User: The target is an HPF/RaiA family ribosome-associated protein from Planctomycetaceae.

Target sequence: MNIQIIDRHLGIRQHQRNHIDRCLQFAFDRFSTHVNDIDISLADVNGPKGGEDVQCRIRISLHGTGELIVEGKGSTVEAVVAETADRAALAVSRRIDRLRNVQGTSMSGQ

Starting nanobody, numbered sequentially: DVQLVESGGGLVQPGGSLRLSCAASESISSGYAMAWYRQGPGEQRELVAVIAGLGFPFYADSVKGRFTISRDNAKNMVYLLMSNLRPEDTAVYYCNRGTSEPWGQGTQVTVSS

In silico complex, binder last:
Amino acid sequence: MNIQIIDRHLGIRQHQRNHIDRCLQFAFDRFSTHVNDIDISLADVNGPKGGEDVQCRIRISLHGTGELIVEGKGSTVEAVVAETADRAALAVSRRIDRLRNVQGTSMSGQ
Amino acid sequence: DVQLVESGGGLVQPGGSLRLSCAASESISSGYAMAWYRQGPGEQRELVAVIAGLGFPFYADSVKGRFTISRDNAKNMVYLLMSNLRPEDTAVYYCNRGTSEPWGQGTQVTVSS
């Protein structure tokens, strides 16, 4: 499972990059056999004026099947990453459950 | 309109402890990140801690190892347990959703001998 952090002129510091990496590891570790790559992109979308001025985009590449893209906005890097990663992990969980149901093998329990 | 009410502040001696609480006036989904911020005299508001809906925490370096953020989703509560308090922790503390702008009035924490 490979994580790439893309800073789009937001000015992410090293401690923030370390936190983002740990946050994504925590959210996706249980899916590590299904997830190939995670790209997270962070950008300033409103400038200094306000509010929800951090855009977060997470792209998850799944082994043997497509990708998922989840986006979020927030006021701070740490808060927006936390929320966006949670939603992305839920989306991955739902995708994996659907694949298991289609294949039928996970319901047999051997 | 969701309102967030901070409480639990007070005057404490250095090395002391306090637990701050954040109560929502309406139901808050467990899917949102919740955060504590603080603002000292003449300073900009700074992020103190974040807790994700799944429970993963973030702490600013200045409070790491001393503060603990937690949430009780059944009660729509977020807590900040502050231990080994220092004069530099003196500030008004604010609770906020990860994507919300309305700030409450905050709760004053004063660390002084």

All structures and outcomes here are computed predictions, with nothing measured in a lab.

Does editing the nanobody with p.Tyr32Phe and p.Phe58Tyr cost any binding?

Reply: No, it gains predicted binding and becomes the reference, the design to beat. Binder residue 32 still grazes target Glu83, and residue 58 still rests against target His19 and Glu78. One ring loses a hydroxyl and the other gains one, but the contacts don't explain the improvement.

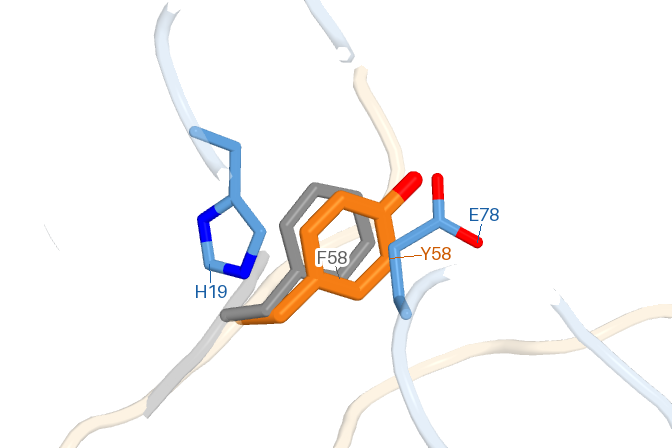
Edit p.Phe58Tyr beside target His19 and Glu78, with the old side chain gray, the new orange and target residues blue. Dashes in these pictures mark polar contacts in a single prediction; the description keeps to bonds found in a majority of the models.

User: What happens if I introduce p.Gly53Asp and p.Gly98Ala?

Reply: Predicted binding decreases, so the reference stays. Binder Asp53 keeps the backbone hydrogen bond to target Asp86 but brings two negative charges together. Binder Ala98 trades a backbone bond with target Ser75 for packing against Ala79. Either change could hurt.

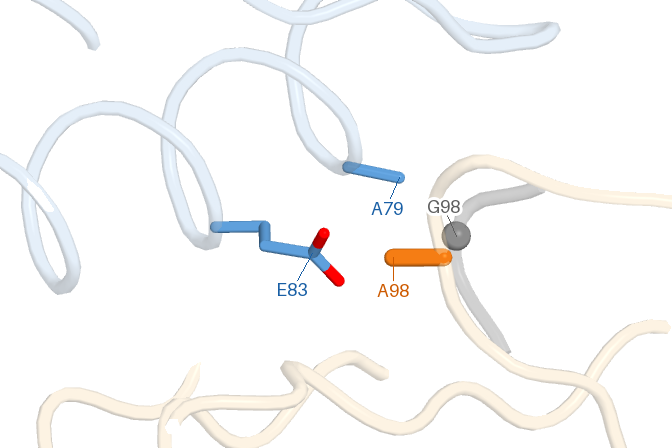
Edit p.Gly98Ala with target Ala79 and Glu83.

User: Judge the p.Phe56Gly and p.Gly98Tyr candidate: does binding drop?

Reply: Yes, predicted binding drops sharply, and no reliable pose emerges. Binder Phe56 loses the ring that lies against target His19, Arg22, Cys23 and Phe26, while a bulky tyrosine may crowd the backbone's approach to target Ser75.

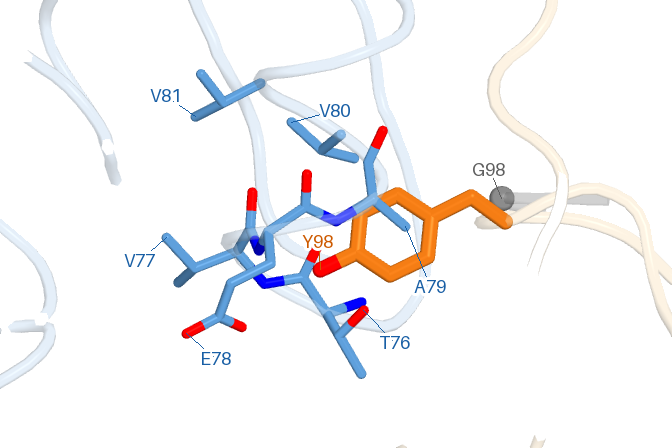
Edit p.Gly98Tyr laid onto the reference pose, near target Thr76 through Val81.

User: Tell me whether p.Ala52Thr with p.Leu54Phe gains or loses affinity.

Reply: It gains predicted affinity, and both edits carry forward. Binder residue 52 stays against target Ala82. Binder Leu54 touches target Ala27 and Asp86, whereas Phe54 meets Phe26, Asp86 and Ala89, plausibly benefiting from contact between aromatic rings. A backbone bond to target Asp86 now comes from binder Ala33 instead of residue 54, and binder Arg97 loses its salt bridge to target Glu83.

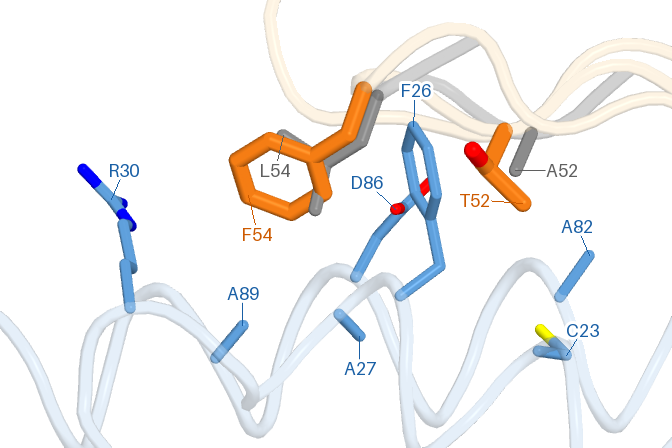
Edits p.Leu54Phe and p.Ala52Thr with target Phe26, Ala82, Asp86 and Ala89.

User: Do p.Phe56His and p.Ser100Tyr cost us anything?

Reply: Yes, much of the predicted binding is lost, and the pose is uncertain. Histidine is smaller and more polar than binder Phe56, so it probably suits the patch around target Cys23 and Phe26 poorly. Binder Ser100 only brushes target Glu52, though tyrosine there could also contribute.

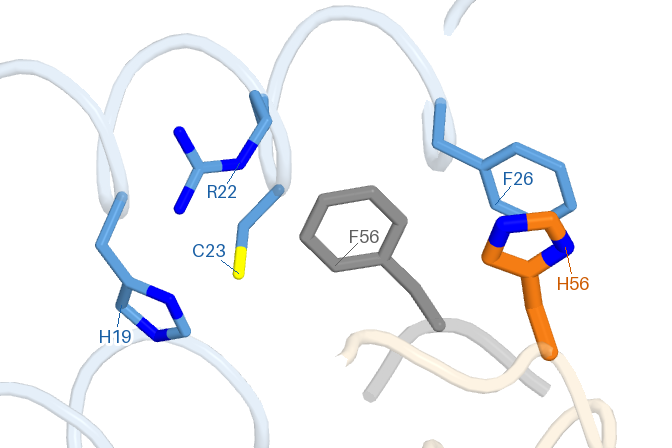
Edit p.Phe56His with target His19, Arg22, Cys23 and Phe26.

User: Suppose I introduce p.Thr52Ser and p.Ser100Lys. What happens?

Reply: Predicted binding stays about the same, and neither edit is kept. Binder Lys100 turns a faint contact with target Glu52 into a salt bridge, while Ser52, lacking threonine's methyl, loosens against target Ala82. The effects may cancel, or both may be small.

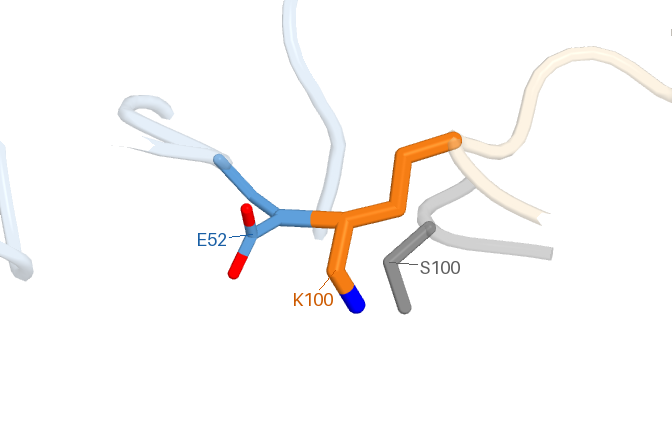
Edit p.Ser100Lys with target Glu52.

User: Judge p.Ala33Ser with p.Thr52Asn: does binding drop?

Reply: Yes, it drops steeply in the prediction. Binder residue 33 keeps target Ala82 but loses Glu83 and its backbone bond to Asp86. Binder Asn52 leaves target Ala82 to hydrogen-bond with Asp86. That polar contact may be poor compensation for the lost packing.

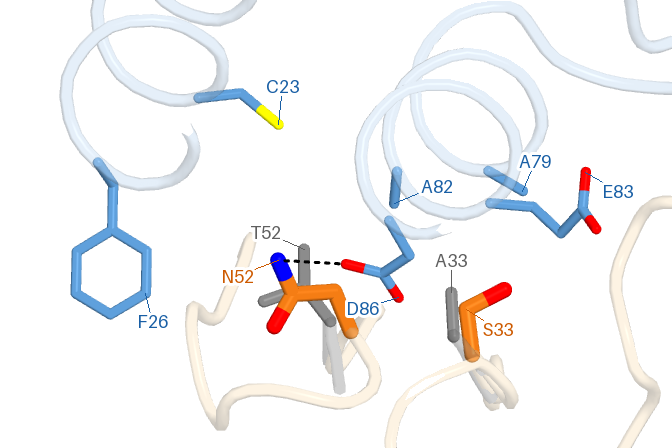
Edits p.Ala33Ser and p.Thr52Asn with target Ala82, Glu83 and Asp86.

User: Does p.Gly53Asn with p.Phe54Met gain or lose affinity?

Reply: It loses a great deal of predicted affinity. Binder residue 53 retains its backbone bond to target Asp86, but Met54 holds only target Phe26, giving up Asp86 and Ala89. A flexible chain may cover this surface less well than a flat ring, though asparagine could share the blame.

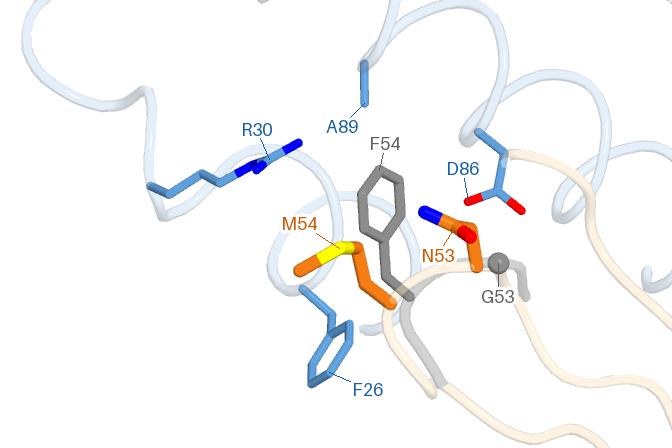
Edits p.Phe54Met and p.Gly53Asn with target Phe26, Asp86 and Ala89.

User: Is there a cost to p.Ala33Met with p.Gly98Asn?

Reply: Yes, the predicted loss is large, and the binder cannot be placed reliably. In the reference, Ala33 sits against target Ala82 and Glu83, and Gly98 skims target Lys73 through Ser75. Both sites may lack room for longer side chains.

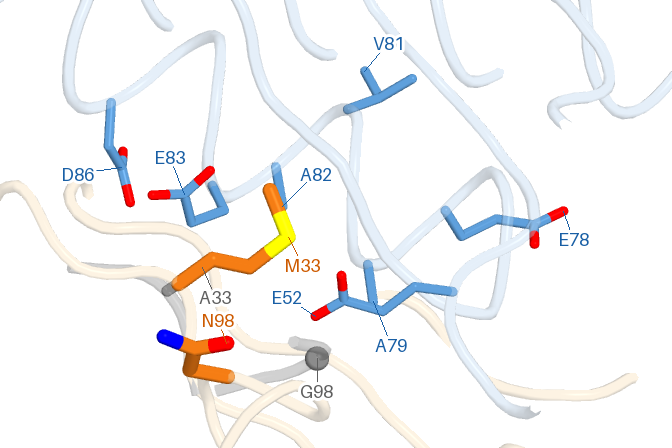
Edits p.Ala33Met and p.Gly98Asn laid onto the reference pose, near target Ala79, Ala82 and Glu83.

User: What happens with p.Gly55Ile and p.Gly98Ser?

Reply: Modelled binding decreases greatly, leaving no dependable pose. Binder Gly55 lightly touches target Phe26, and Gly98 makes similarly faint contacts. These glycines may matter for their small size or the backbone shapes they allow.

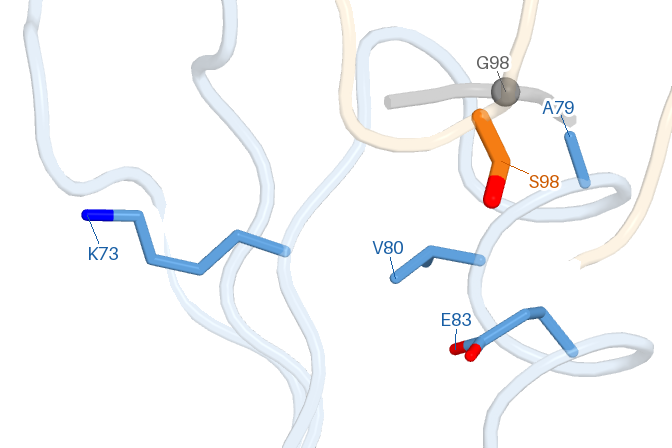
Edit p.Gly98Ser with target Lys73, Ala79, Val80 and Glu83.

User: Judge the p.Thr52Met and p.Tyr58Arg candidate: does binding fall?

Reply: Yes, computed binding falls a long way, and the new contacts are uncertain. Methionine may be too long where binder Thr52 meets target Ala82. Arginine could in principle pair with target Glu78, but it removes the ring resting against that residue and His19.

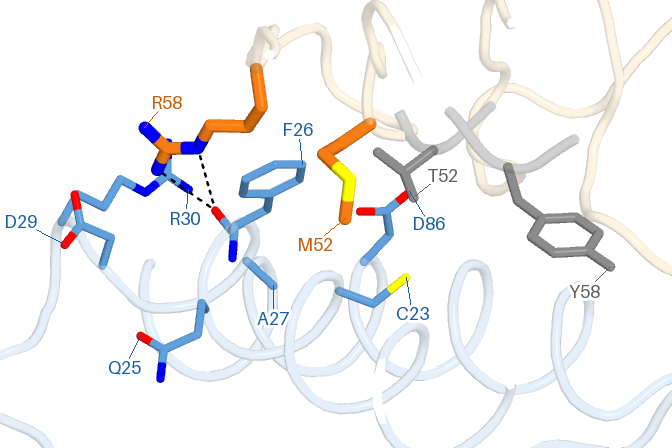
Edits p.Thr52Met and p.Tyr58Arg with target Cys23, Phe26, Arg30 and Asp86.

User: Tell me whether p.Thr99Ile with p.Ser100Ala gains or loses affinity.

Reply: It loses predicted affinity. Binder residue 99 goes from grazing target Glu52 and Gly74 to packing against Val80 and Glu83, while binder residue 100 loses its light touch on Glu52. The added packing doesn't explain a loss, though removing two hydroxyls near charged residues might.

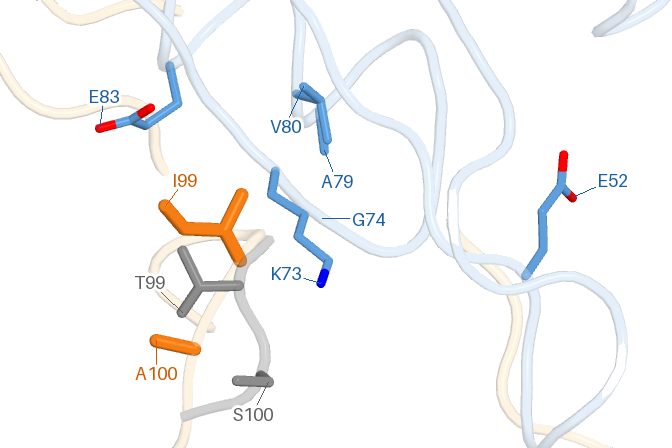
Edits p.Thr99Ile and p.Ser100Ala with target Glu52, Gly74, Val80 and Glu83.

User: Do p.Phe54Ile and p.Phe56Trp cost us binding?

Reply: Yes, predicted binding suffers heavily. Binder Ile54 keeps only target Phe26, Trp56 loses target His19 and Cys23, and Thr52 comes off target Ala82. Binder Arg97 regains its salt bridge to target Glu83 without rescuing the candidate. Shape seems to matter here beyond hydrophobicity alone.

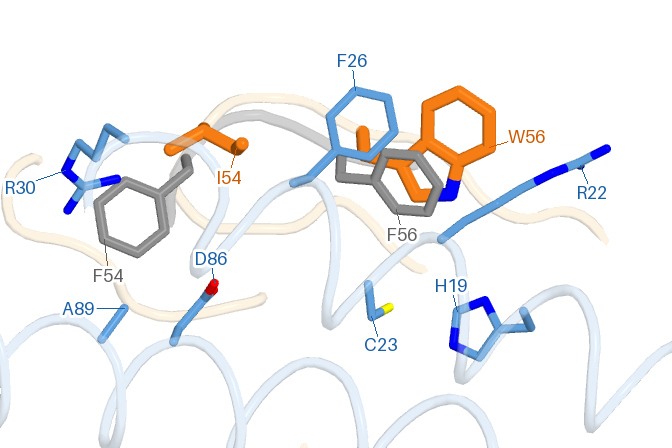
Edits p.Phe56Trp and p.Phe54Ile with target His19, Arg22, Cys23 and Phe26.

User: If I introduce p.Phe32Lys and p.Gly53Ser, what happens?

Reply: Predicted binding increases, making this the reference. Binder Ser53 keeps the backbone bond to target Asp86 and adds another through its hydroxyl, a good partner for a carboxylate. Binder Gly31 also gains a backbone bond there. Lys32, like Phe32, only grazes target Asp86, though its positive charge may help. Nearby, binder Val50 shifts from target Ala79 to Ala82, and binder Leu47 picks up Ala79.

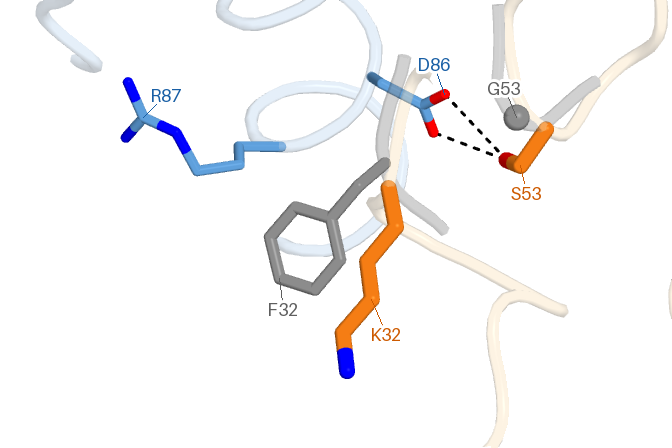
Edits p.Gly53Ser and p.Phe32Lys with target Asp86 and Arg87.

User: Judge p.Ser30Val with p.Gly31Pro: does binding drop?

Reply: Yes, it is predicted to drop. Binder Pro31 reaches target Leu90 but loses the bond to Asp86, plausibly because proline has no backbone NH to donate. Binder Val30 gives up serine's faint contacts, and Leu47 leaves target Ala79.

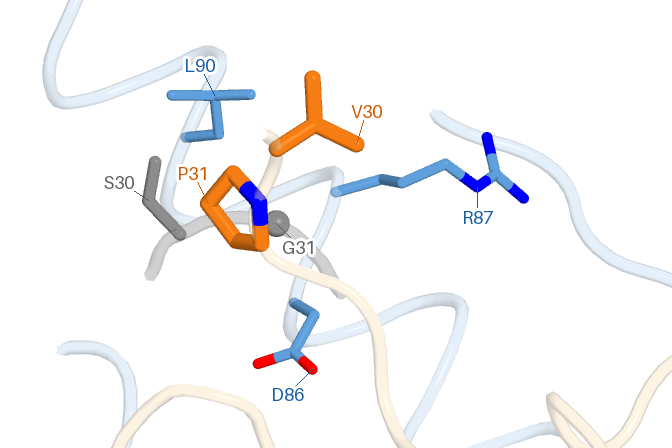
Edits p.Gly31Pro and p.Ser30Val with target Asp86, Arg87 and Leu90.

User: Does the p.Thr52Lys and p.Pro57Met candidate gain or lose affinity?

Reply: It loses much of its computed affinity and has no trustworthy pose. A long, charged lysine probably fits badly where binder Thr52 meets target Ala82. Binder Pro57 hardly contacts target His19, but its rigidity may support the neighboring aromatic residues.

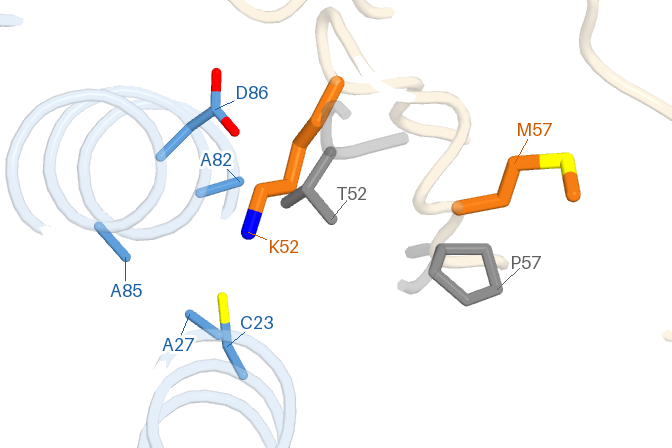
Edits p.Thr52Lys and p.Pro57Met with target Cys23, Ala82 and Asp86.

User: Do p.Lys32Tyr and p.Thr52Asn cost anything?

Reply: Yes, the predicted cost is large. Binder residue 32 still just brushes target Asp86, while Asn52 loosens from target Ala82. Despite new contacts elsewhere, binder Gly31, Phe54 and Phe56 lose target Asp86, Phe26 and His19, respectively. Both Asn52 candidates fare badly, which casts suspicion on that edit without isolating it.

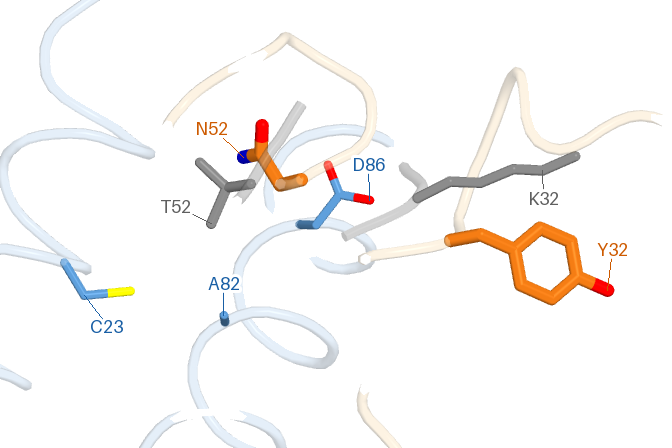
Edits p.Thr52Asn and p.Lys32Tyr with target Cys23, Ala82 and Asp86.

User: What happens on introducing p.Phe56His and p.Ser100Arg?

Reply: Predicted binding decreases sharply, and the pose changes. Binder His56 leaves the patch around target Phe26 to hydrogen-bond with Asp86. Binder Arg100, where serine has no stable contact, forms a salt bridge with target Asp53 and a backbone bond to Ser75. These apparently cannot replace the original aromatic packing.

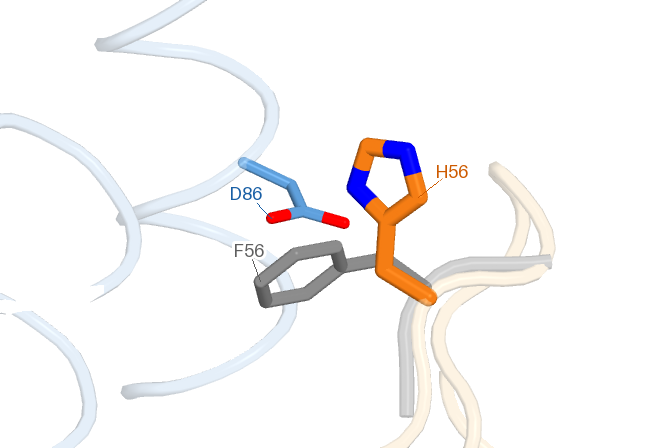
Edit p.Phe56His near target Asp86, with the old binder laid onto the new pose.

User: Which design is best overall, and what does this target want?

Reply: The best carries p.Tyr32Lys, p.Ala52Thr, p.Gly53Ser, p.Leu54Phe and p.Phe58Tyr, and is predicted to bind far better than the start.

Final sequence: DVQLVESGGGLVQPGGSLRLSCAASESISSGKAMAWYRQGPGEQRELVAVITSFGFPYYADSVKGRFTISRDNAKNMVYLLMSNLRPEDTAVYYCNRGTSEPWGQGTQVTVSS

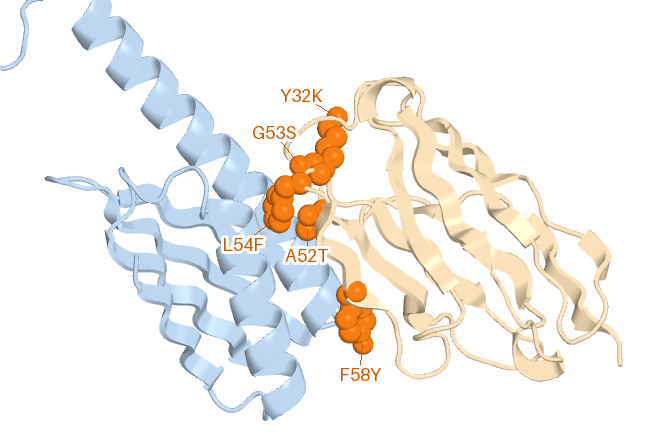
The whole final complex, with the target pale blue, the binder pale orange and side chains that differ from the start as orange spheres.

The predictions favor aromatic CDR2 residues against the target's helices: binder Phe54 on target Phe26, Ala27 and Asp86; Phe56 on target His19, Arg22, Cys23 and Phe26; and Tyr58 on target His19 and Glu78. They also favor hydrogen bonds to target Asp86 from the backbones of binder Gly31, Ala33 and Ser53, plus the serine hydroxyl. Facing target Ala82, compact side chains such as binder Ala33, Val50 and Thr52 do best.

In the binder, they disfavor replacing Phe56 or Gly98, and placing asparagine or long side chains at 52, aspartate or asparagine at 53, or proline at 31. New salt bridges bring no clear predicted gain. Because every candidate pairs two edits, these preferences are inferences, firmest where several candidates agree.